The target is a YkuS family protein from Clostridia.

Target sequence: MDRIVAVDEDLSSLKEALEEHGYSVVGLGEGDIKKAHAVVVSGMDQNIMLMEDIKTKVPVFSAEGKTQREIIEDLEEYFENLH

Starting binder: DLLRYIRRQIIFHDQEYFGAAARLVELLRSGEASEAEIEDARRQMAINRGEVQYWNEARREVRAAQ

Backbone model:
Amino acid sequence: MDRIVAVDEDLSSLKEALEEHGYSVVGLGEGDIKKAHAVVVSGMDQNIMLMEDIKTKVPVFSAEGKTQREIIEDLEEYFENLH
Amino acid sequence: DLLRYIRRQIIFHDQEYFGAAARLVELLRSGEASEAEIEDARRQMAINRGEVQYWNEARREVRAAQ
Repeated sequence: MDRIVAVDEDLSSLKEALEEHGYSVVGLGEGDIKKAHAVVVSGMDQNIMLMEDIKTKVPVFSAEGKTQREIIEDLEEYFENLH
Repeated sequence: DLLRYIRRQIIFHDQEYFGAAARLVELLRSGEASEAEIEDARRQMAINRGEVQYWNEARREVRAAQ
């Protein structure tokens, strides 16, 4: 199953790393988030509340306090344990 | 598997934080939520943010010991 991750555009190096790990990466635009299977936010983005209004069924992950490796590990742990 | 347990705690509390944030937005937008309901949502956000911070640090300490 193709995995689409919506990422805060300020996290550009994370976007590249996720693409290298086989994820499709989109921005935080309303249309993009609706198609995402997970969302990663910087933790300082006050628009988190608006994203929850749009996509209550998909997980949101905070980048705050995490390295890129840790963010990817969290995403992979989540996707491996769907069921 | 200690690191896997820690990752699962981080994931759980991230989800609880953002779930409480979504509920807070819904309560504020309704215009009819009680102060108690609003305070509970804010409290759950604060609790879960603290848990994520705690488990992020725990992950780093476990890795440093390995």

Every structure and outcome here is a computational prediction, and nothing has been measured in an assay.

Problem: Going by the predictions, should Arg29His be avoided in the starting binder, our first reference?

Solution: Not necessarily; it is predicted to be neutral. Arg29, on the binder's first helix, has no steady target contact. Histidine rests against the target's Glu52 and hydrogen-bonds to it, but the binder's Phe18 loses touch with the target's Phe61. The two changes may offset each other, and the reference stays.

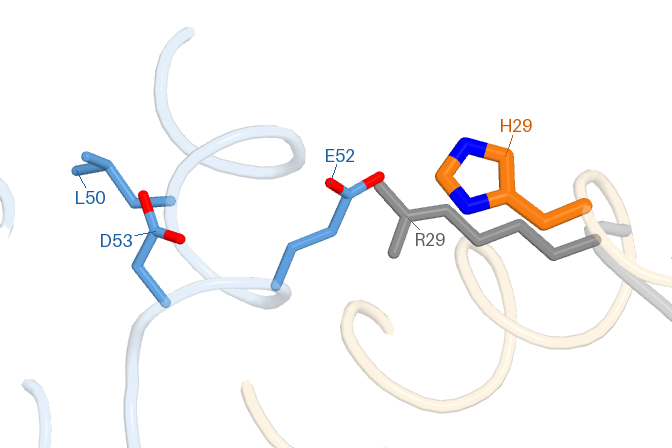
Arg29His near target Leu50, Glu52 and Asp53, with the old side chain in gray, the new one in orange and target residues in blue. Here and below, any dashes link polar atoms that lie close in one sampled model; the discussion ignores those that don't recur across predictions.

Problem: Arg63Leu: keep or toss, judging by predicted binding?

Solution: Toss; modelled binding worsens sharply. Arg63, on the binder's second helix, forms salt bridges with the target's Glu70 and Glu73. Leucine has no charge to offer this acidic patch, which may be why the variant cannot be placed reliably on the target.

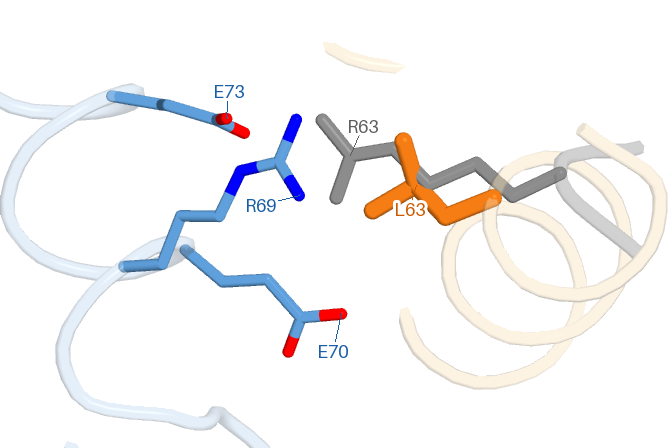
Arg63Leu, laid onto the reference's pose, with target Arg69, Glu70 and Glu73.

Problem: Classify the effect of Val25Leu+Arg59Lys on predicted affinity: enhancing, neutral or detrimental?

Solution: Strongly detrimental, in the prediction. The binder's Val25, on the first helix, has no steady contact, while Arg59, on the second, forms salt bridges with the target's Glu70 and Asp74. Lysine keeps the charge but is shorter and less suited to spanning two acids. That is a plausible cause, but the variant's pose is uncertain and neither mutation is tested alone.

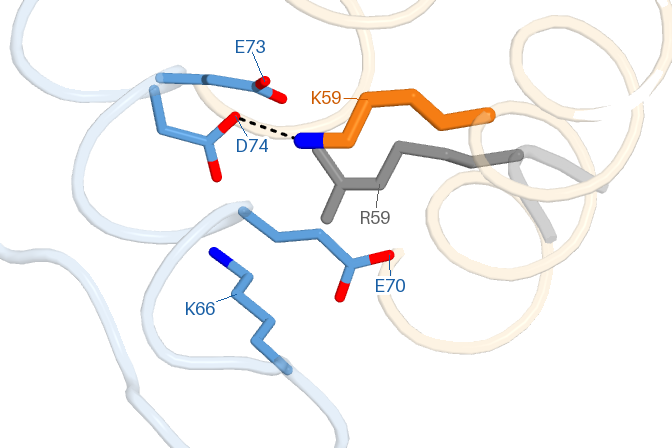
Arg59Lys with target Lys66, Glu70, Glu73 and Asp74.

Problem: True or false: the Val25Tyr variant is predicted to bind less tightly than the reference.

Solution: False; it is predicted to bind more tightly. Where valine makes no lasting contact, tyrosine lies against the target's Ile48, Met51 and Glu52 and hydrogen-bonds to Glu52. The binder's Ala21 also meets target Met51. The large ring seems to reach a partly hydrophobic surface that valine cannot. This variant becomes the reference.

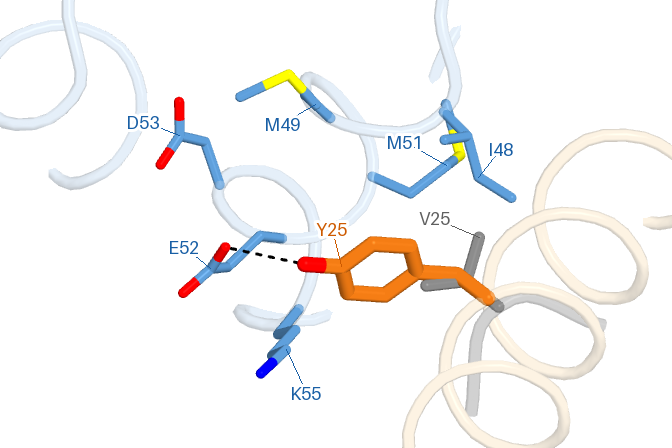
Val25Tyr with target Ile48, Met49, Met51 and Glu52.

Problem: Consider Ala22Leu. Does it raise, lower or preserve modelled binding?

Solution: It raises predicted binding. Ala22, on the binder's first helix, only grazes the target's Met51, whereas leucine settles against it. The fuller contact apparently outweighs some losses: the binder's Ala21 leaves Met51, and its Phe18 leaves the target's Val41 and Ser62. Leu22 joins Tyr25 in the reference.

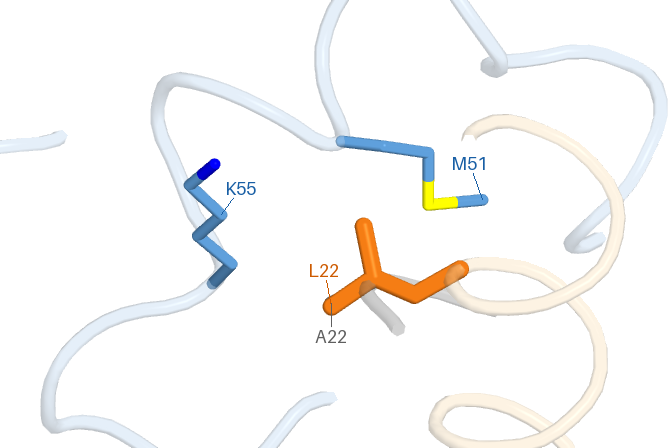
Ala22Leu with target Met51 and Lys55.

Problem: Assume Ala21Met+Arg60Gln is introduced. Is binding predicted to drop?

Solution: Yes, it is predicted to drop steeply. On the binder's first helix, residue 21 switches from the target's Met44 to Met51. On the second, Arg60 has a salt bridge to target Glu70 and a hydrogen bond to the backbone of Gly65, while glutamine merely brushes Gly65. The binder's Asn56 also loses its bonds to both residues, and its Arg59 trades Glu73 for Glu70. The disrupted polar network is a likely cause, though the two mutations cannot be judged separately.

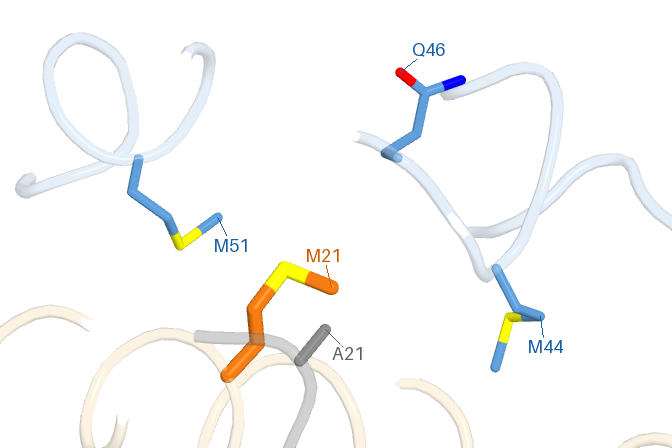
Ala21Met with target Met44, Gln46 and Met51.

Problem: Do the predictions say Asn56Gln should be avoided?

Solution: Yes, computed binding falls a long way. Asn56, on the binder's second helix, hydrogen-bonds to the target's Glu70 and Gly65 backbone. Glutamine, one carbon longer, bonds to the Glu64 backbone instead and leans on Lys66. The binder's Arg60 loses Gly65, Arg59 loses Glu73, and Ile11 loses Tyr78. Despite a few new contacts elsewhere, the extra length appears to pull the network out of register.

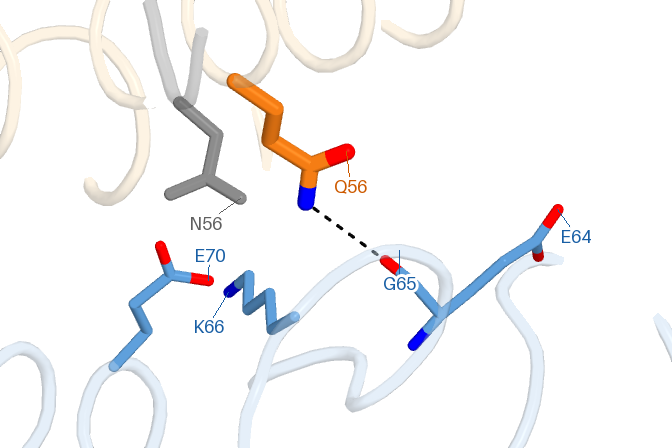
Asn56Gln with target Glu64, Gly65, Lys66 and Glu70.

Problem: Leu22Ile: keep or toss, as far as modelled binding goes?

Solution: Toss; predicted binding is much worse. Isoleucine still touches the target's Met51 and adds Thr56, so the local contacts do not explain the loss. Farther off, the binder's Asn56 loses its bonds to target Gly65 and Glu70, and Arg59 loses Glu73. Isoleucine branches right beside the backbone, which might shift how the whole binder sits.

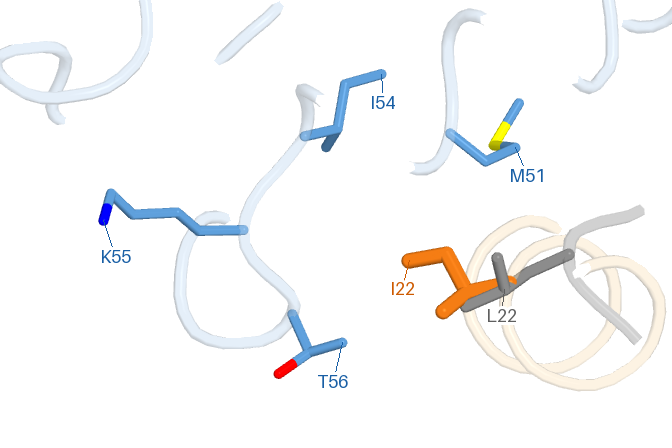
Leu22Ile with target Met51, Ile54, Lys55 and Thr56.

Problem: Is Arg8Gln+Tyr17Met enhancing, neutral or detrimental for computed affinity?

Solution: Enhancing, by the prediction. Both sites are on the binder's first helix. Glutamine replaces Arg8's salt bridge to the target's Glu77 with a hydrogen bond and gives up a bond to Asn81. Met17 lies against target Met44, as tyrosine does. The binder's Asp14 now also touches Met44, while its Met45 and Arg49 engage the target's Asp45, the arginine through a salt bridge. Those additions may explain the gain, but neither mutation can claim it alone. Both enter the reference.

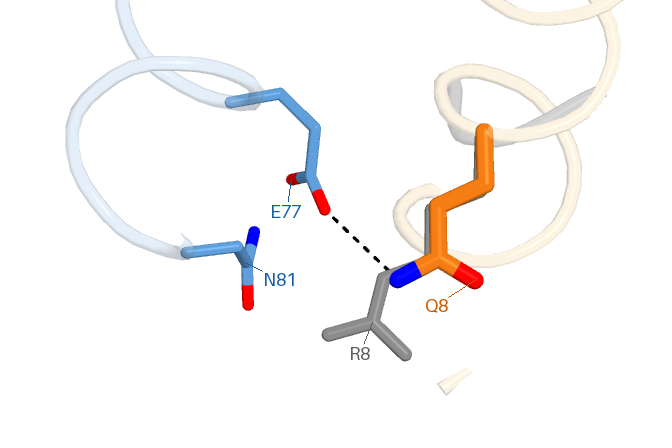
Arg8Gln with target Glu77 and Asn81.

Problem: True or false: Asp14Glu+Leu28Arg is expected to bind less tightly than the reference.

Solution: True, it is predicted to bind less tightly. On the binder's first helix, Glu14 keeps aspartate's salt bridge to the target's Lys66 and hydrogen bond to the Ser62 backbone. Residue 28 has no steady contact before or after. The binder's Ala21 loses target Met44, Tyr25 loses Glu52, and the binder's Glu26 comes near Glu52's like charge. The helix may have shifted, but which mutation is responsible is unclear.

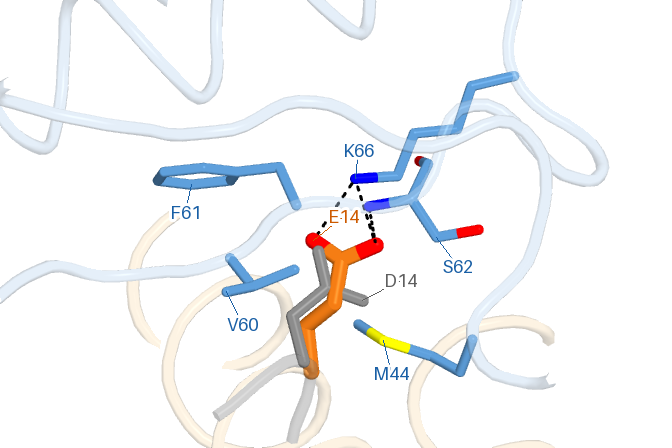
Asp14Glu with target Met44, Phe61, Ser62 and Lys66.

Problem: Consider Leu22Gln. Does predicted binding rise, fall or hold?

Solution: It holds in the model. Glutamine sits against the target's Met51 just as leucine does. Since alanine and isoleucine both fare worse than leucine, this site seems to value reach without early branching more than hydrophobicity. The reference keeps Leu22.

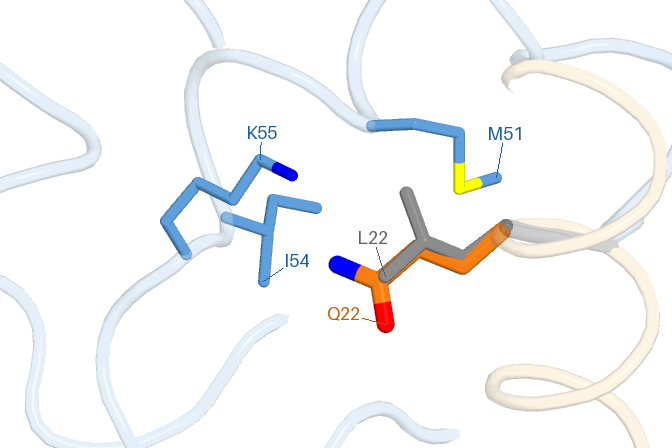
Leu22Gln with target Met51, Ile54 and Lys55.

Problem: Assume Glu26Asn is introduced. Is binding expected to drop?

Solution: No, it is predicted to stay level. Glu26, on the binder's first helix, only skims the target's Lys55, and asparagine makes no steady contact. There is apparently little to lose, and the reference is unchanged.

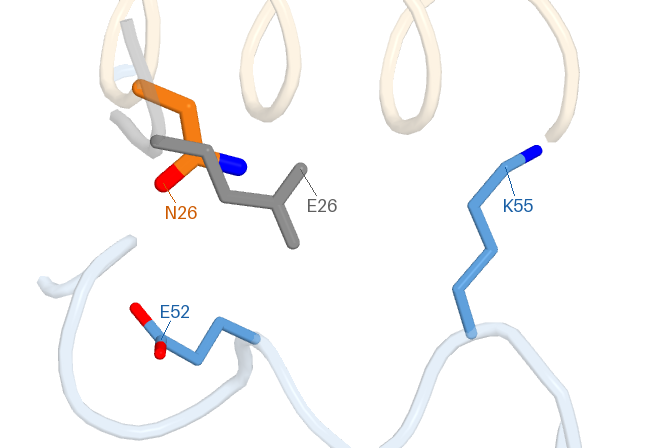
Glu26Asn with target Glu52 and Lys55.

Problem: On the modelled evidence, should Arg63Glu be avoided?

Solution: Yes, predicted binding drops. In this reference, the binder's Arg63 forms a salt bridge with the target's Glu73 while lying against the positive Arg69. Glutamate reverses the arrangement, pairing with Arg69 and facing Glu73's like charge. The trade looks even, but the wider patch is acidic, which may be why arginine beats both glutamate and leucine.

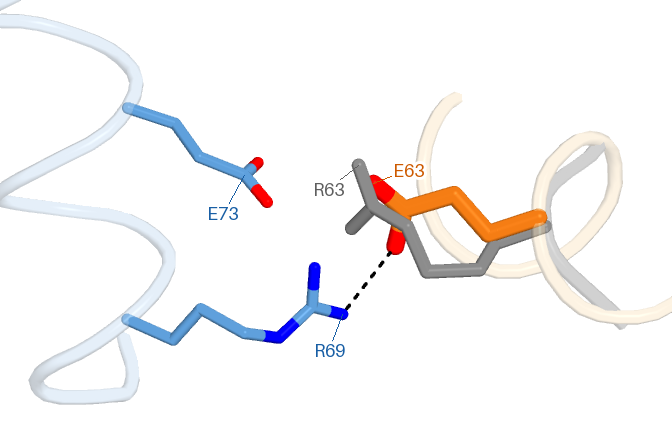
Arg63Glu with target Arg69 and Glu73.

Problem: Arg49Glu: keep or toss, on computed binding?

Solution: Toss; predicted binding worsens. Arg49, on the binder's second helix, forms salt bridges with the target's Asp45 and Glu64. Glutamate loses both and puts a negative charge near Glu64, probably turning attraction into repulsion. The binder's Met45 also slips off target Asp45.

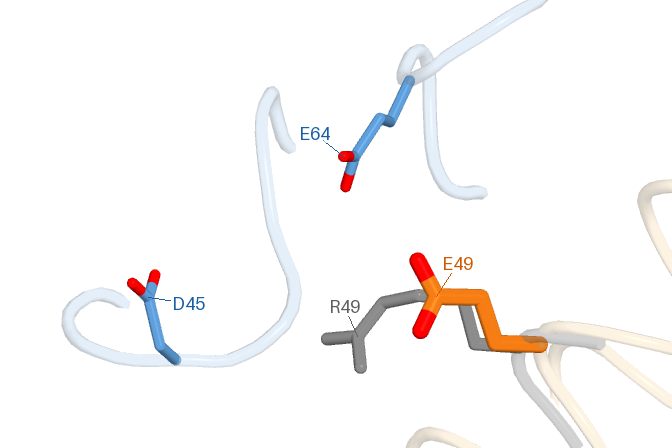
Arg49Glu with target Asp45 and Glu64.

Problem: Classify Arg29Glu+Arg63Glu by predicted affinity: enhancing, neutral or detrimental?

Solution: Detrimental, as modelled. The binder's Arg29 has a salt bridge to the target's Glu52 in this reference, and glutamate forfeits it. Glu63 again pairs with target Arg69 while sitting near Glu73. Arg63Glu lowers predicted binding by itself, so Arg29Glu need not be to blame.

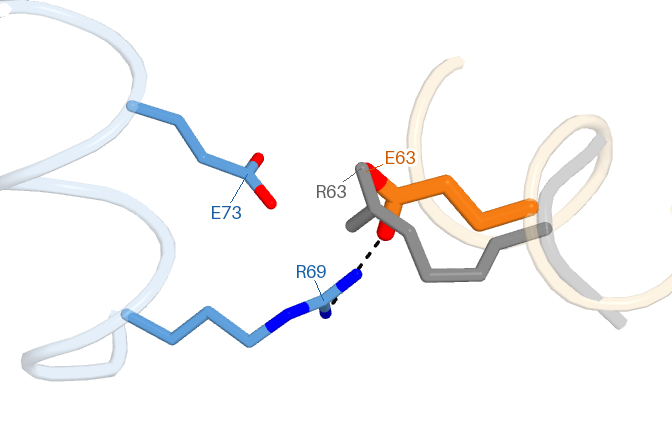
Arg63Glu, from the double variant, with target Arg69 and Glu73.

Problem: True or false: Arg29Tyr is predicted to bind less tightly than the reference.

Solution: False; predicted binding is roughly equal. Tyrosine gives up the salt bridge to the target's Glu52 and finds no steady partner. Together with the histidine variant, this suggests that binder position 29 contributes little. Arg29 stays.

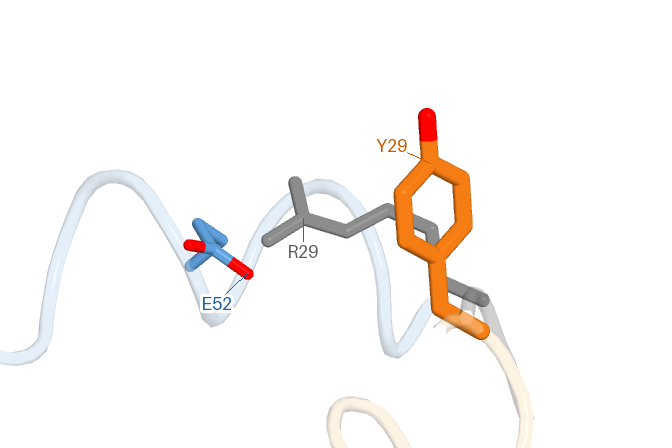
Arg29Tyr with target Glu52.

Problem: Consider Arg7Leu+Tyr25Phe. Does it raise, lower or preserve expected binding?

Solution: It preserves predicted binding. On the binder's first helix, Leu7 still touches the target's Glu77 but loses arginine's salt bridge to it and the contact with Glu73. Phe25 keeps tyrosine's contacts with target Ile48 and Glu52 and adds Met49. The ring seems to matter more than the hydroxyl, although the two mutations could be masking each other. Neither is carried forward.

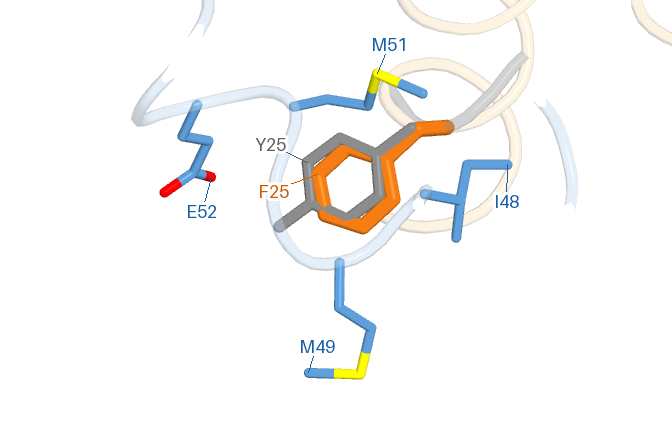
Tyr25Phe with target Ile48, Met49, Met51 and Glu52.

The best design overall carries Arg8Gln+Tyr17Met+Ala22Leu+Val25Tyr. It is predicted to bind far better than the starting binder, with a confidently modelled interface.

Final binder: DLLRYIRQQIIFHDQEMFGAALRLYELLRSGEASEAEIEDARRQMAINRGEVQYWNEARREVRAAQ

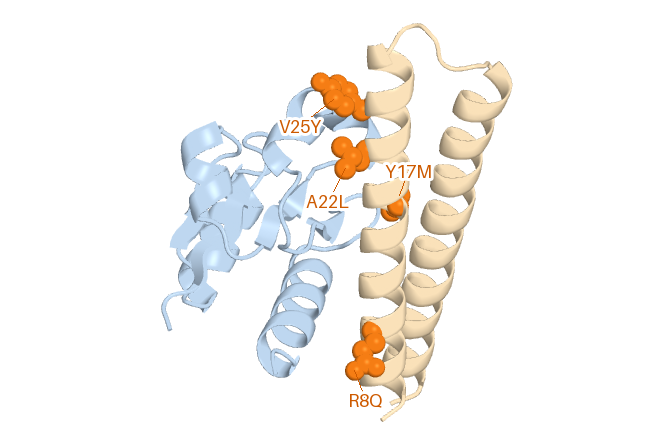
The final complex, with the target in pale blue, the binder in pale orange and the side chains that differ from the start as orange spheres.

The predictions favor a first helix that covers the target's hydrophobic surface. That means an aromatic ring at binder position 25, against target Ile48, and leucine or glutamine at 22, against Met51. Met17, favored in combination with Gln8, lies on target Met44. The binder's Ile11 and Phe18 sit among the target's Phe61, Tyr78, Met51, Ile54 and Val60, while Arg4 pairs with Glu77 and Gln15 bonds to the Val60 backbone, though none of these four is varied. Binder positions 26 and 29 look tolerant.

On the second helix, the predictions favor positive charge and precise length: Arg49 for the target's Asp45 and Glu64, Arg63 for Glu73, and the short Asn56 for Gly65 and Glu70. Arg59 and Arg60 serve the same acidic patch and, like Asp14 on the first helix, look worth keeping, although each is changed only alongside another mutation. The changes to avoid in the binder are isoleucine at 22, glutamine at 56, glutamate at 49, and leucine or glutamate at 63.